A nanobody against a lipoyl-binding domain, one mutation at a time

The starting design is a 116-residue nanobody that sits across the strands and neighbouring loops of its target, the lipoyl-binding domain of the dihydrolipoyllysine-residue acetyltransferase component of the Cupriavidus necator pyruvate dehydrogenase complex. All structures and binding effects here come from computation, not measurement.

Target sequence: TIEVKVPDIGDYDAVPVIEVHVKAGDTINAEDAVVTLESDKATMDVPSPQGGVVKEVKVKVGDNVAEGTLLLILE

Starting nanobody: QLQLVESGGGLVQAGGSLRLSCTASGSTYFMGWFRQGPGKEREFVALIIAGDGKTYYVDSVKGRFTISRDNAKNTLYLQMNSLKSEDTAVYYCAAIEPGRGGDYYWGKGTRVTVSS

A model of the two together, with the target as the first chain:
């Protein structure tokens, strides 16, 4: 299994998830956006580092996330 | 320190309506409503993005609840229509300040009780 986590988000301590683009069972490709985060300066899509089948999504809209927060697990 | 003050909760019969308000003491870029029902974890209800005004809702309230914001008054609203007993909860306003992000600031909550 592969863990997909929030990347370096720069000078932000934490930011909210405003969209989740995937669900368990989805097949995704490398660089597909998995969630969208919102800061006061920009909307930020988080890309998957690799392709695979989504086993479990660990976040939902409204969650407050920081660098390293687990977003989802790929098979 | 950012403070959030909710109002508008109360007792209402099923099918009724309530309007919640939340006034922020300072700047925010992200505001939303969460709720905690009896014996349940706090759950997301609705949010609004200050910049573009986009709104998001949990599926169970879509079509019944409307979130809005008056930026001049720094006030967040939640119009709740067609209320159901499962909407019974303490409703919390939540917000994040501009800048570095960080944890949510939370209000004290306002209780909504929907009777049959």
């Amino acid at each position: 299994t592969i863990e997909v986590k929030v990347p370096d988000i720069g000078d932000y301590d934490a930011v909210p998830v405003i969209e989740v683009h995937v669900k368990a069972g989805d097949t995704i490709n490398a660089e597909d956006a998995v969630v969208t985060l919102e800061s006061d300066k920009a909307t930020m899509d988080v890309p998957s580092p690799q392709g695979g089948v989504v086993k479990e999504v660990k976040v939902k809209v409204g969650d407050n996330v920081a660098e390293g927060t687990l977003l989802l697990i790929l098979e | 320190q950012l403070q959030l003050v909710e109002s508008g909760g109360g007792l209402v019969q099923a099918g009724g309506s309530l309007r919640l308000s939340c006034t922020a003491s300072g700047s925010t870029y992200f505001m939303g409503w969460f709720r905690q029902g009896p014996g349940k974890e706090r759950e997301f209800v609705a949010l609004i993005i200050a910049g573009d005004g986009k709104t998001y809702y949990v599926d169970s309230v879509k079509g019944r609840f409307t979130i809005s914001r008056d930026n001049a008054k720094n006030t967040l609203y939640l119009q709740m229509n067609s209320l159901k007993s499962e909407d019974t909860a303490v409703y919390y306003c939540a917000a994040i300040e501009p800048g570095r992000g960080g944890d949510y600031y939370w209000g004290k909550g306002t209780r909504v009780t929907v009777s049959s």

Residues are numbered sequentially along each chain, without an antibody numbering scheme. In the binder's first binding loop, CDR1, Y29 lies against target E38, S39 and D40, and F30 rests on target P16. Around CDR2, binder L47, I49 and Y56 cover target I18, E19 and E38, while framework residues F34 and F44 meet target G62 and V61. CDR3 reaches target loop residues D11, D13, A14 and D40, along with P16, G62 and N64 in the strands.

Each round makes one binder mutation in the template, meaning the best design so far.

Round 1. Binder G101, in CDR3, only grazes target Y12 and A14. What does G101→P do?

Result: Predicted binding is greatly reduced, and the variant has no reliable modelled pose. Proline restricts the backbone and removes its amide hydrogen, so it may be incompatible with the shape this loop takes.

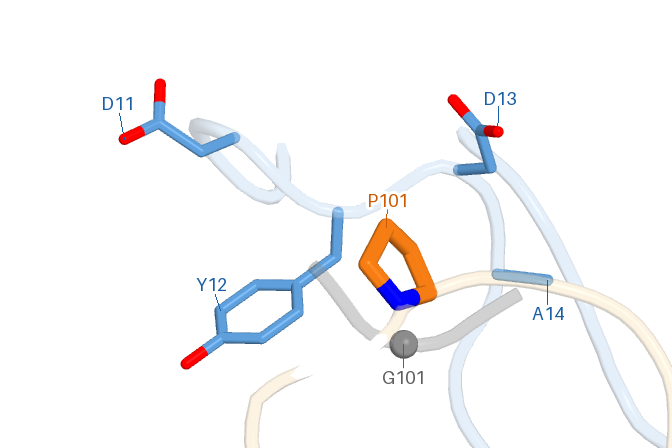
G101→P near target D11, Y12, D13 and A14, with the old residue in gray, the new one in orange and the target's residues in blue. These views use one predicted model apiece and draw its polar contacts as dashes; the description keeps to bonds found in a majority of the models.

Round 2. In CDR2, binder K54 makes no lasting contact with the target. Does K54→R make a difference?

Result: The mutation is expected to help, and R54 joins the template. It forms a salt bridge with target E38 and a hydrogen bond to target T43. The charge is the same as before, so the gain probably comes from arginine's longer reach and its broad tip, which can donate hydrogen bonds in several directions.

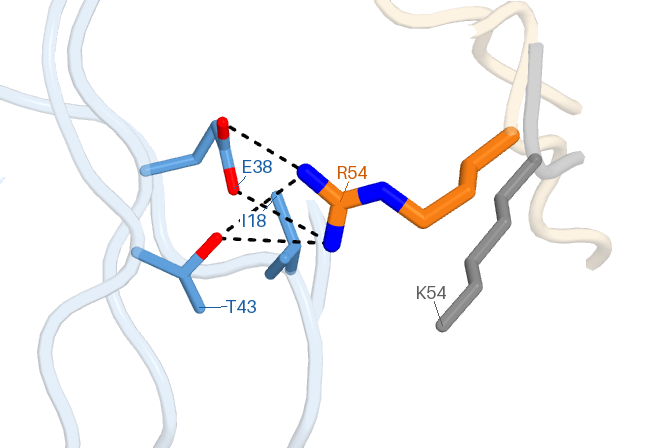
K54→R with target I18, E38 and T43.

Round 3. The ring of binder F30 rests on target P16. How does F30→K fare?

Result: It is expected to hurt badly, and the nanobody can no longer be placed with confidence. Aromatic rings stack well against proline, and a flexible, charged lysine is probably a poor cover for this nonpolar spot.

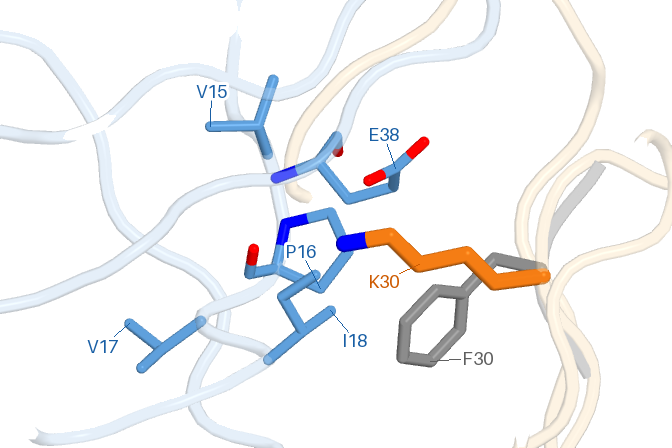
F30→K laid onto the template's pose, near target P16, I18 and E38.

Round 4. Binder Y29 lies along target E38, S39 and D40. What happens with Y29→A?

Result: Predicted binding is reduced. A29 touches only target D40. Binder F30 picks up contacts with target E38 and S39, target G62 trades packing with binder Y104 for F44, and binder R54 loses its hydrogen bond to target T43. The neighbouring phenylalanine seems to fill in for the missing ring, but only partly.

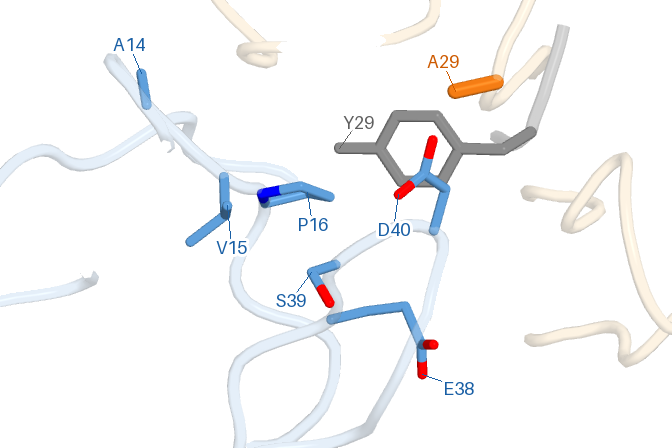
Y29→A with target P16, E38, S39 and D40.

Round 5. Binder G101 sits at the fringe of target Y12 and A14. What comes of G101→R?

Result: Predicted binding is improved, so R101 is carried forward. It only brushes target D13 and A14, while binder R100 stops packing against D13 and binder G102 loses its backbone hydrogen bond with A14. These contacts do not explain the gain, although extra positive charge may suit an acidic target loop.

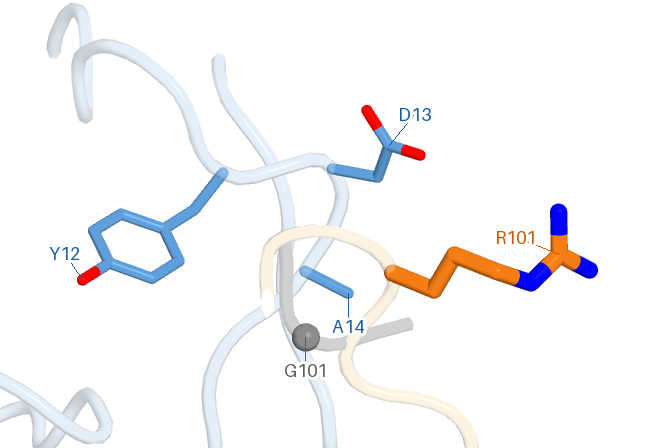
G101→R beside target Y12, D13 and A14.

Round 6. In CDR3, binder P98 sits against target D40. What is the effect of P98→L?

Result: Predicted binding falls sharply, with no dependable pose to inspect. Leucine is also nonpolar, but it lacks the ring that constrains proline's backbone. One plausible reading is that P98 holds the loop in shape as well as touching the target.

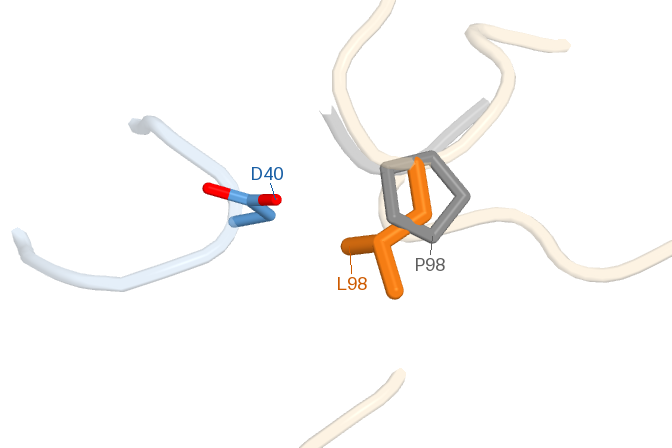
P98→L laid onto the template's pose, beside target D40.

Round 7. Binder I49 leans on target E38. How does the design respond to I49→E?

Result: A large loss of binding is predicted, and the modelled arrangement becomes uncertain. The mutation would put a negative charge beside a target glutamate, so repulsion and the loss of nonpolar packing are the likely causes.

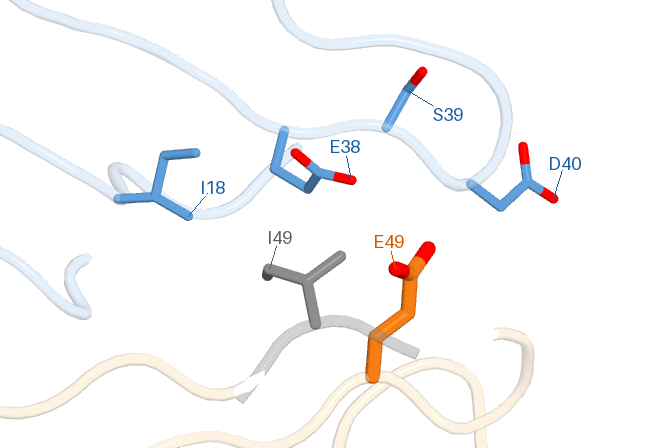
I49→E with target I18, E38, S39 and D40.

Round 8. Binder Y56 covers target I18 and E19. What does trimming it with Y56→A do?

Result: Predicted binding is essentially unchanged, and the template keeps Y56. A56 hardly reaches target I18, while binder R100 gains a salt bridge with target D11. Either the ring contributes little or the new salt bridge offsets its loss.

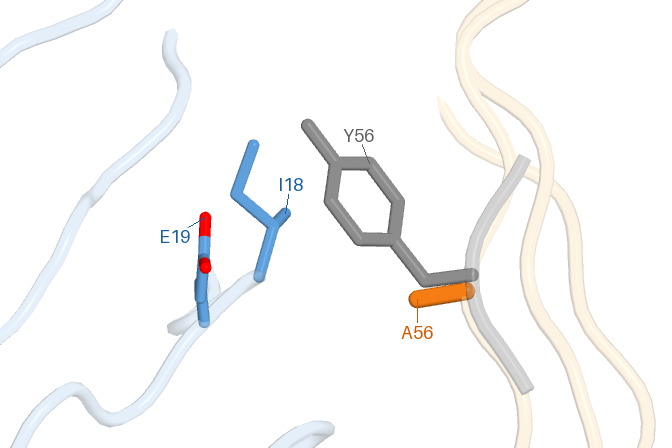
Y56→A next to target I18 and E19.

Round 9. Besides lying against target E38, S39 and D40, binder Y29 hydrogen bonds to the backbone of E38. What about Y29→M?

Result: This mutation is expected to hurt severely, and no convincing pose emerges. Methionine offers bulk without a flat ring or a hydroxyl. It fares worse than alanine did, which suggests that filling space is not enough here.

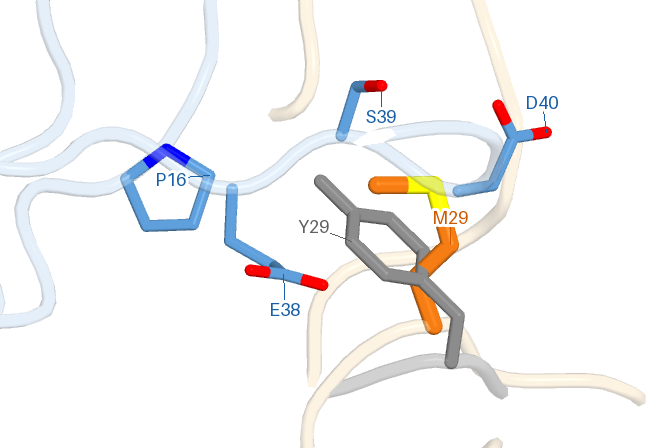
Y29→M laid onto the template's pose, with target P16, E38, S39 and D40.

Round 10. Y29→T replaces the same tyrosine, on target E38 through D40, with a short, branched side chain. How does it compare?

Result: Predicted binding is again greatly reduced, and the binder's placement is unreliable. Threonine has a hydroxyl, but probably holds it too close to its own backbone to reach where tyrosine's does.

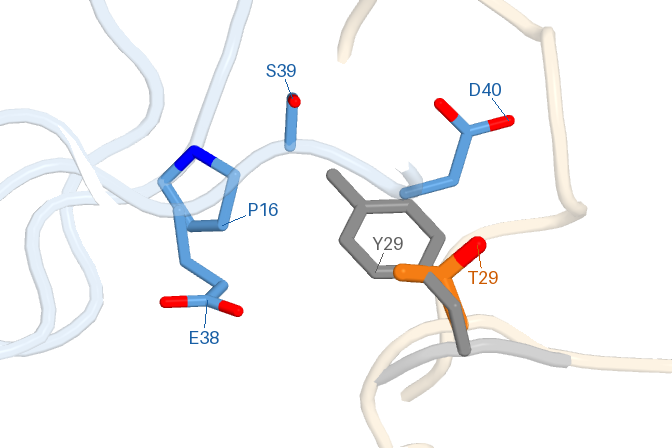
Y29→T laid onto the template's pose, with target P16, E38, S39 and D40.

Round 11. Binder Y56 still lies over target I18 and E19. What does the larger ring of Y56→W bring?

Result: It is expected to hurt. W56 keeps the contact with target I18 but loses E19. Since alanine also gives up E19 at no clear cost, an awkward fit of the bulky ring is a likelier explanation than the missing contact.

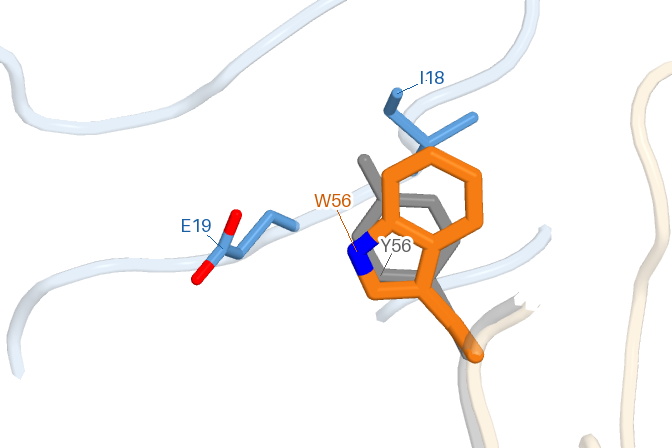
Y56→W next to target I18 and E19.

Round 12. Binder G99 hydrogen bonds through its backbone to target D40. What follows from G99→L?

Result: Predicted binding drops steeply, leaving no trustworthy pose. Leucine could in principle make the same backbone bond, so the trouble is probably a lack of room, or a loop conformation that only glycine adopts easily.

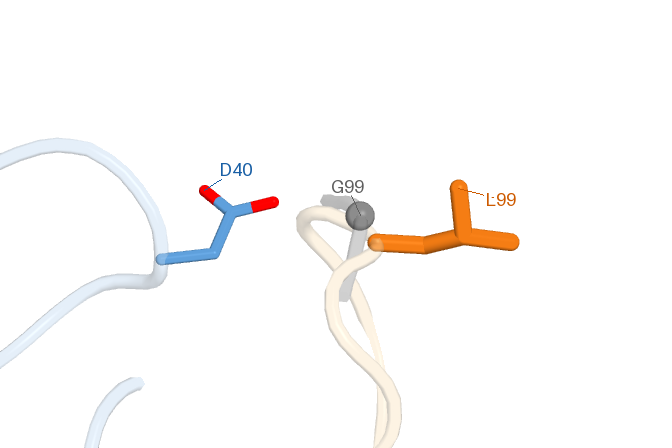
G99→L laid onto the template's pose, beside target D40.

Round 13. Binder A50, in CDR2, has no consistent contact with the target. Does A50→V matter?

Result: Predicted binding is improved, and V50 enters the template. Valine makes no consistent target contact either, so the interface offers no explanation. It might steady the loop that carries binder I49 and R54, but that is conjecture.

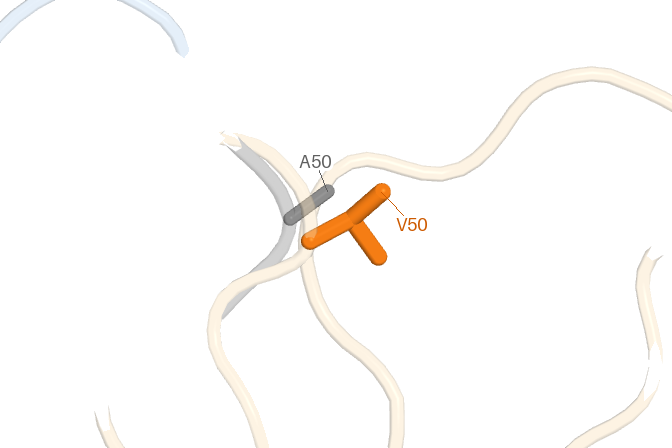
A50→V, with no target residue close enough to be drawn.

Round 14. The backbone of binder G102 hydrogen bonds to target N64. How does G102→F turn out?

Result: It is expected to hurt a great deal, and the complex cannot be modelled with confidence. As at binder position 99, a large side chain may crowd a place where the backbone itself approaches the target.

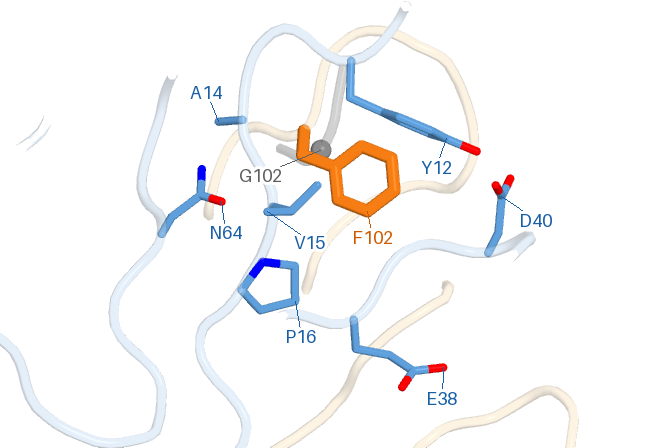
G102→F among target Y12, A14, V15, P16 and N64.

Round 15. Binder L47 touches target I18. What changes with L47→Y?

Result: The mutation is expected to help, and the template takes on Y47. The tyrosine keeps the contact with target I18, hydrogen bonds to its backbone and also reaches target V61. Binder Y56 moves from target I18 and E19 to V61. Farther off, binder R100 packs against target D13, and binder R101 forms a backbone-to-backbone hydrogen bond with target A14. Tyrosine probably suits this site because its ring covers nonpolar side chains while its hydroxyl meets the strand's backbone, though the other shifts may contribute.

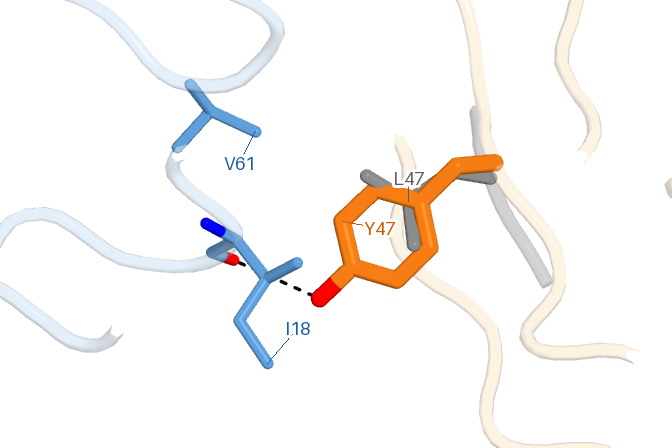
L47→Y with target I18 and V61.

Round 16. Binder R54 has a salt bridge with target E38 and a hydrogen bond to target T43. Where does R54→V leave the design?

Result: Predicted binding is reduced. V54 has no stable contact with the target, and binder R100 loses its salt bridge with target D11. Together with the lysine comparison, this suggests that the position benefits from arginine's combination of reach, charge and hydrogen bonding.

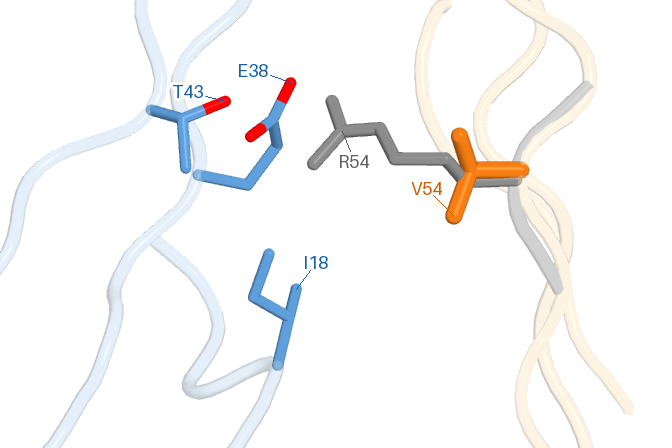
R54→V with target I18, E38 and T43.

Round 17. Binder Y29 still spans target E38, S39 and D40, bonded to the backbone of E38. What does Y29→K do on this acidic patch?

Result: Predicted binding is greatly reduced. K29 touches target D40 and forms a salt bridge with it, but gives up E38 and S39. Binder P98 also loses its contact with D40, and binder R100 its salt bridge with target D11. A matching charge apparently cannot replace the ring's broad fit and the hydrogen bond to the backbone.

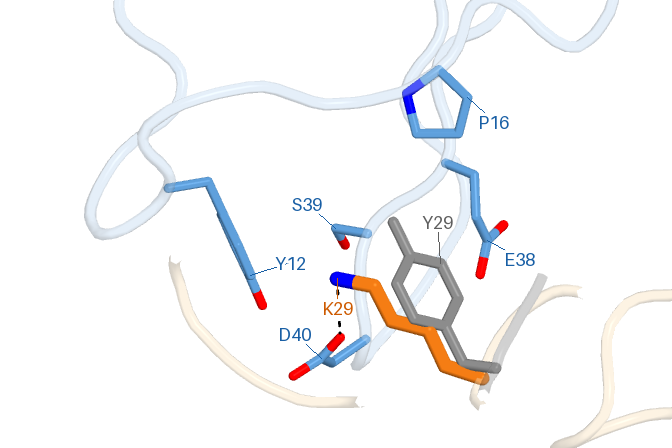
Y29→K with target Y12, P16, E38, S39 and D40.

The best design in the series carries K54→R, G101→R, A50→V and L47→Y. Its predicted binding is greatly improved over the starting design, and its interface is modelled with confidence.

Final nanobody: QLQLVESGGGLVQAGGSLRLSCTASGSTYFMGWFRQGPGKEREFVAYIIVGDGRTYYVDSVKGRFTISRDNAKNTLYLQMNSLKSEDTAVYYCAAIEPGRRGDYYWGKGTRVTVSS

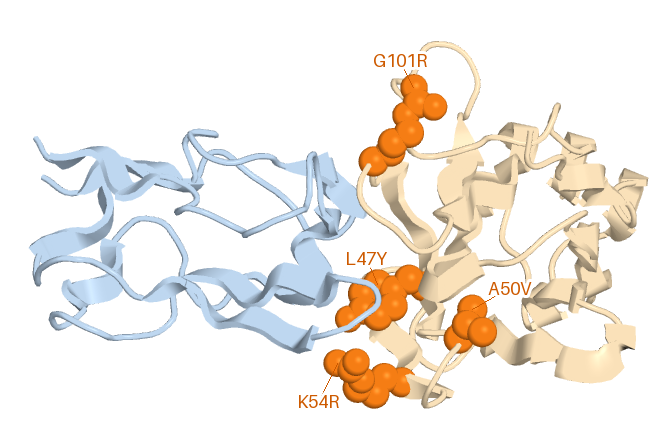
The whole final complex, with the target in pale blue, the binder in pale orange and the side chains that differ from the start as orange spheres.

For this target, the predictions favor aromatic side chains over the strands. Tyrosines at binder positions 29 and 47 each combine packing with a hydrogen bond to the target's backbone, at E38 and I18 respectively, while binder F30 covers target P16 and I18. Next to target E38, they favor nonpolar isoleucine at binder position 49 and arginine at 54, which also reaches target T43.

In CDR3, they favor keeping P98, G99 and G102, which hold the binder close to target D40 and N64. Binder R100 pairs with target D11 and D13, though no mutation tests it. Arginine at binder position 101 and valine at 50 are preferred for less clear reasons, and position 56 accepts alanine about as well as tyrosine, at least alongside L47.

The binder changes that the predictions disfavor are replacing Y29 with alanine, methionine, threonine or lysine, putting lysine at 30 or glutamate at 49, shortening R54 to valine and enlarging Y56 to tryptophan. In CDR3, they argue against leucine at 98, proline at 101 and bulky side chains at 99 or 102. Although this face of the target is acidic, positive charge is expected to help only where it leaves the aromatic contacts in place.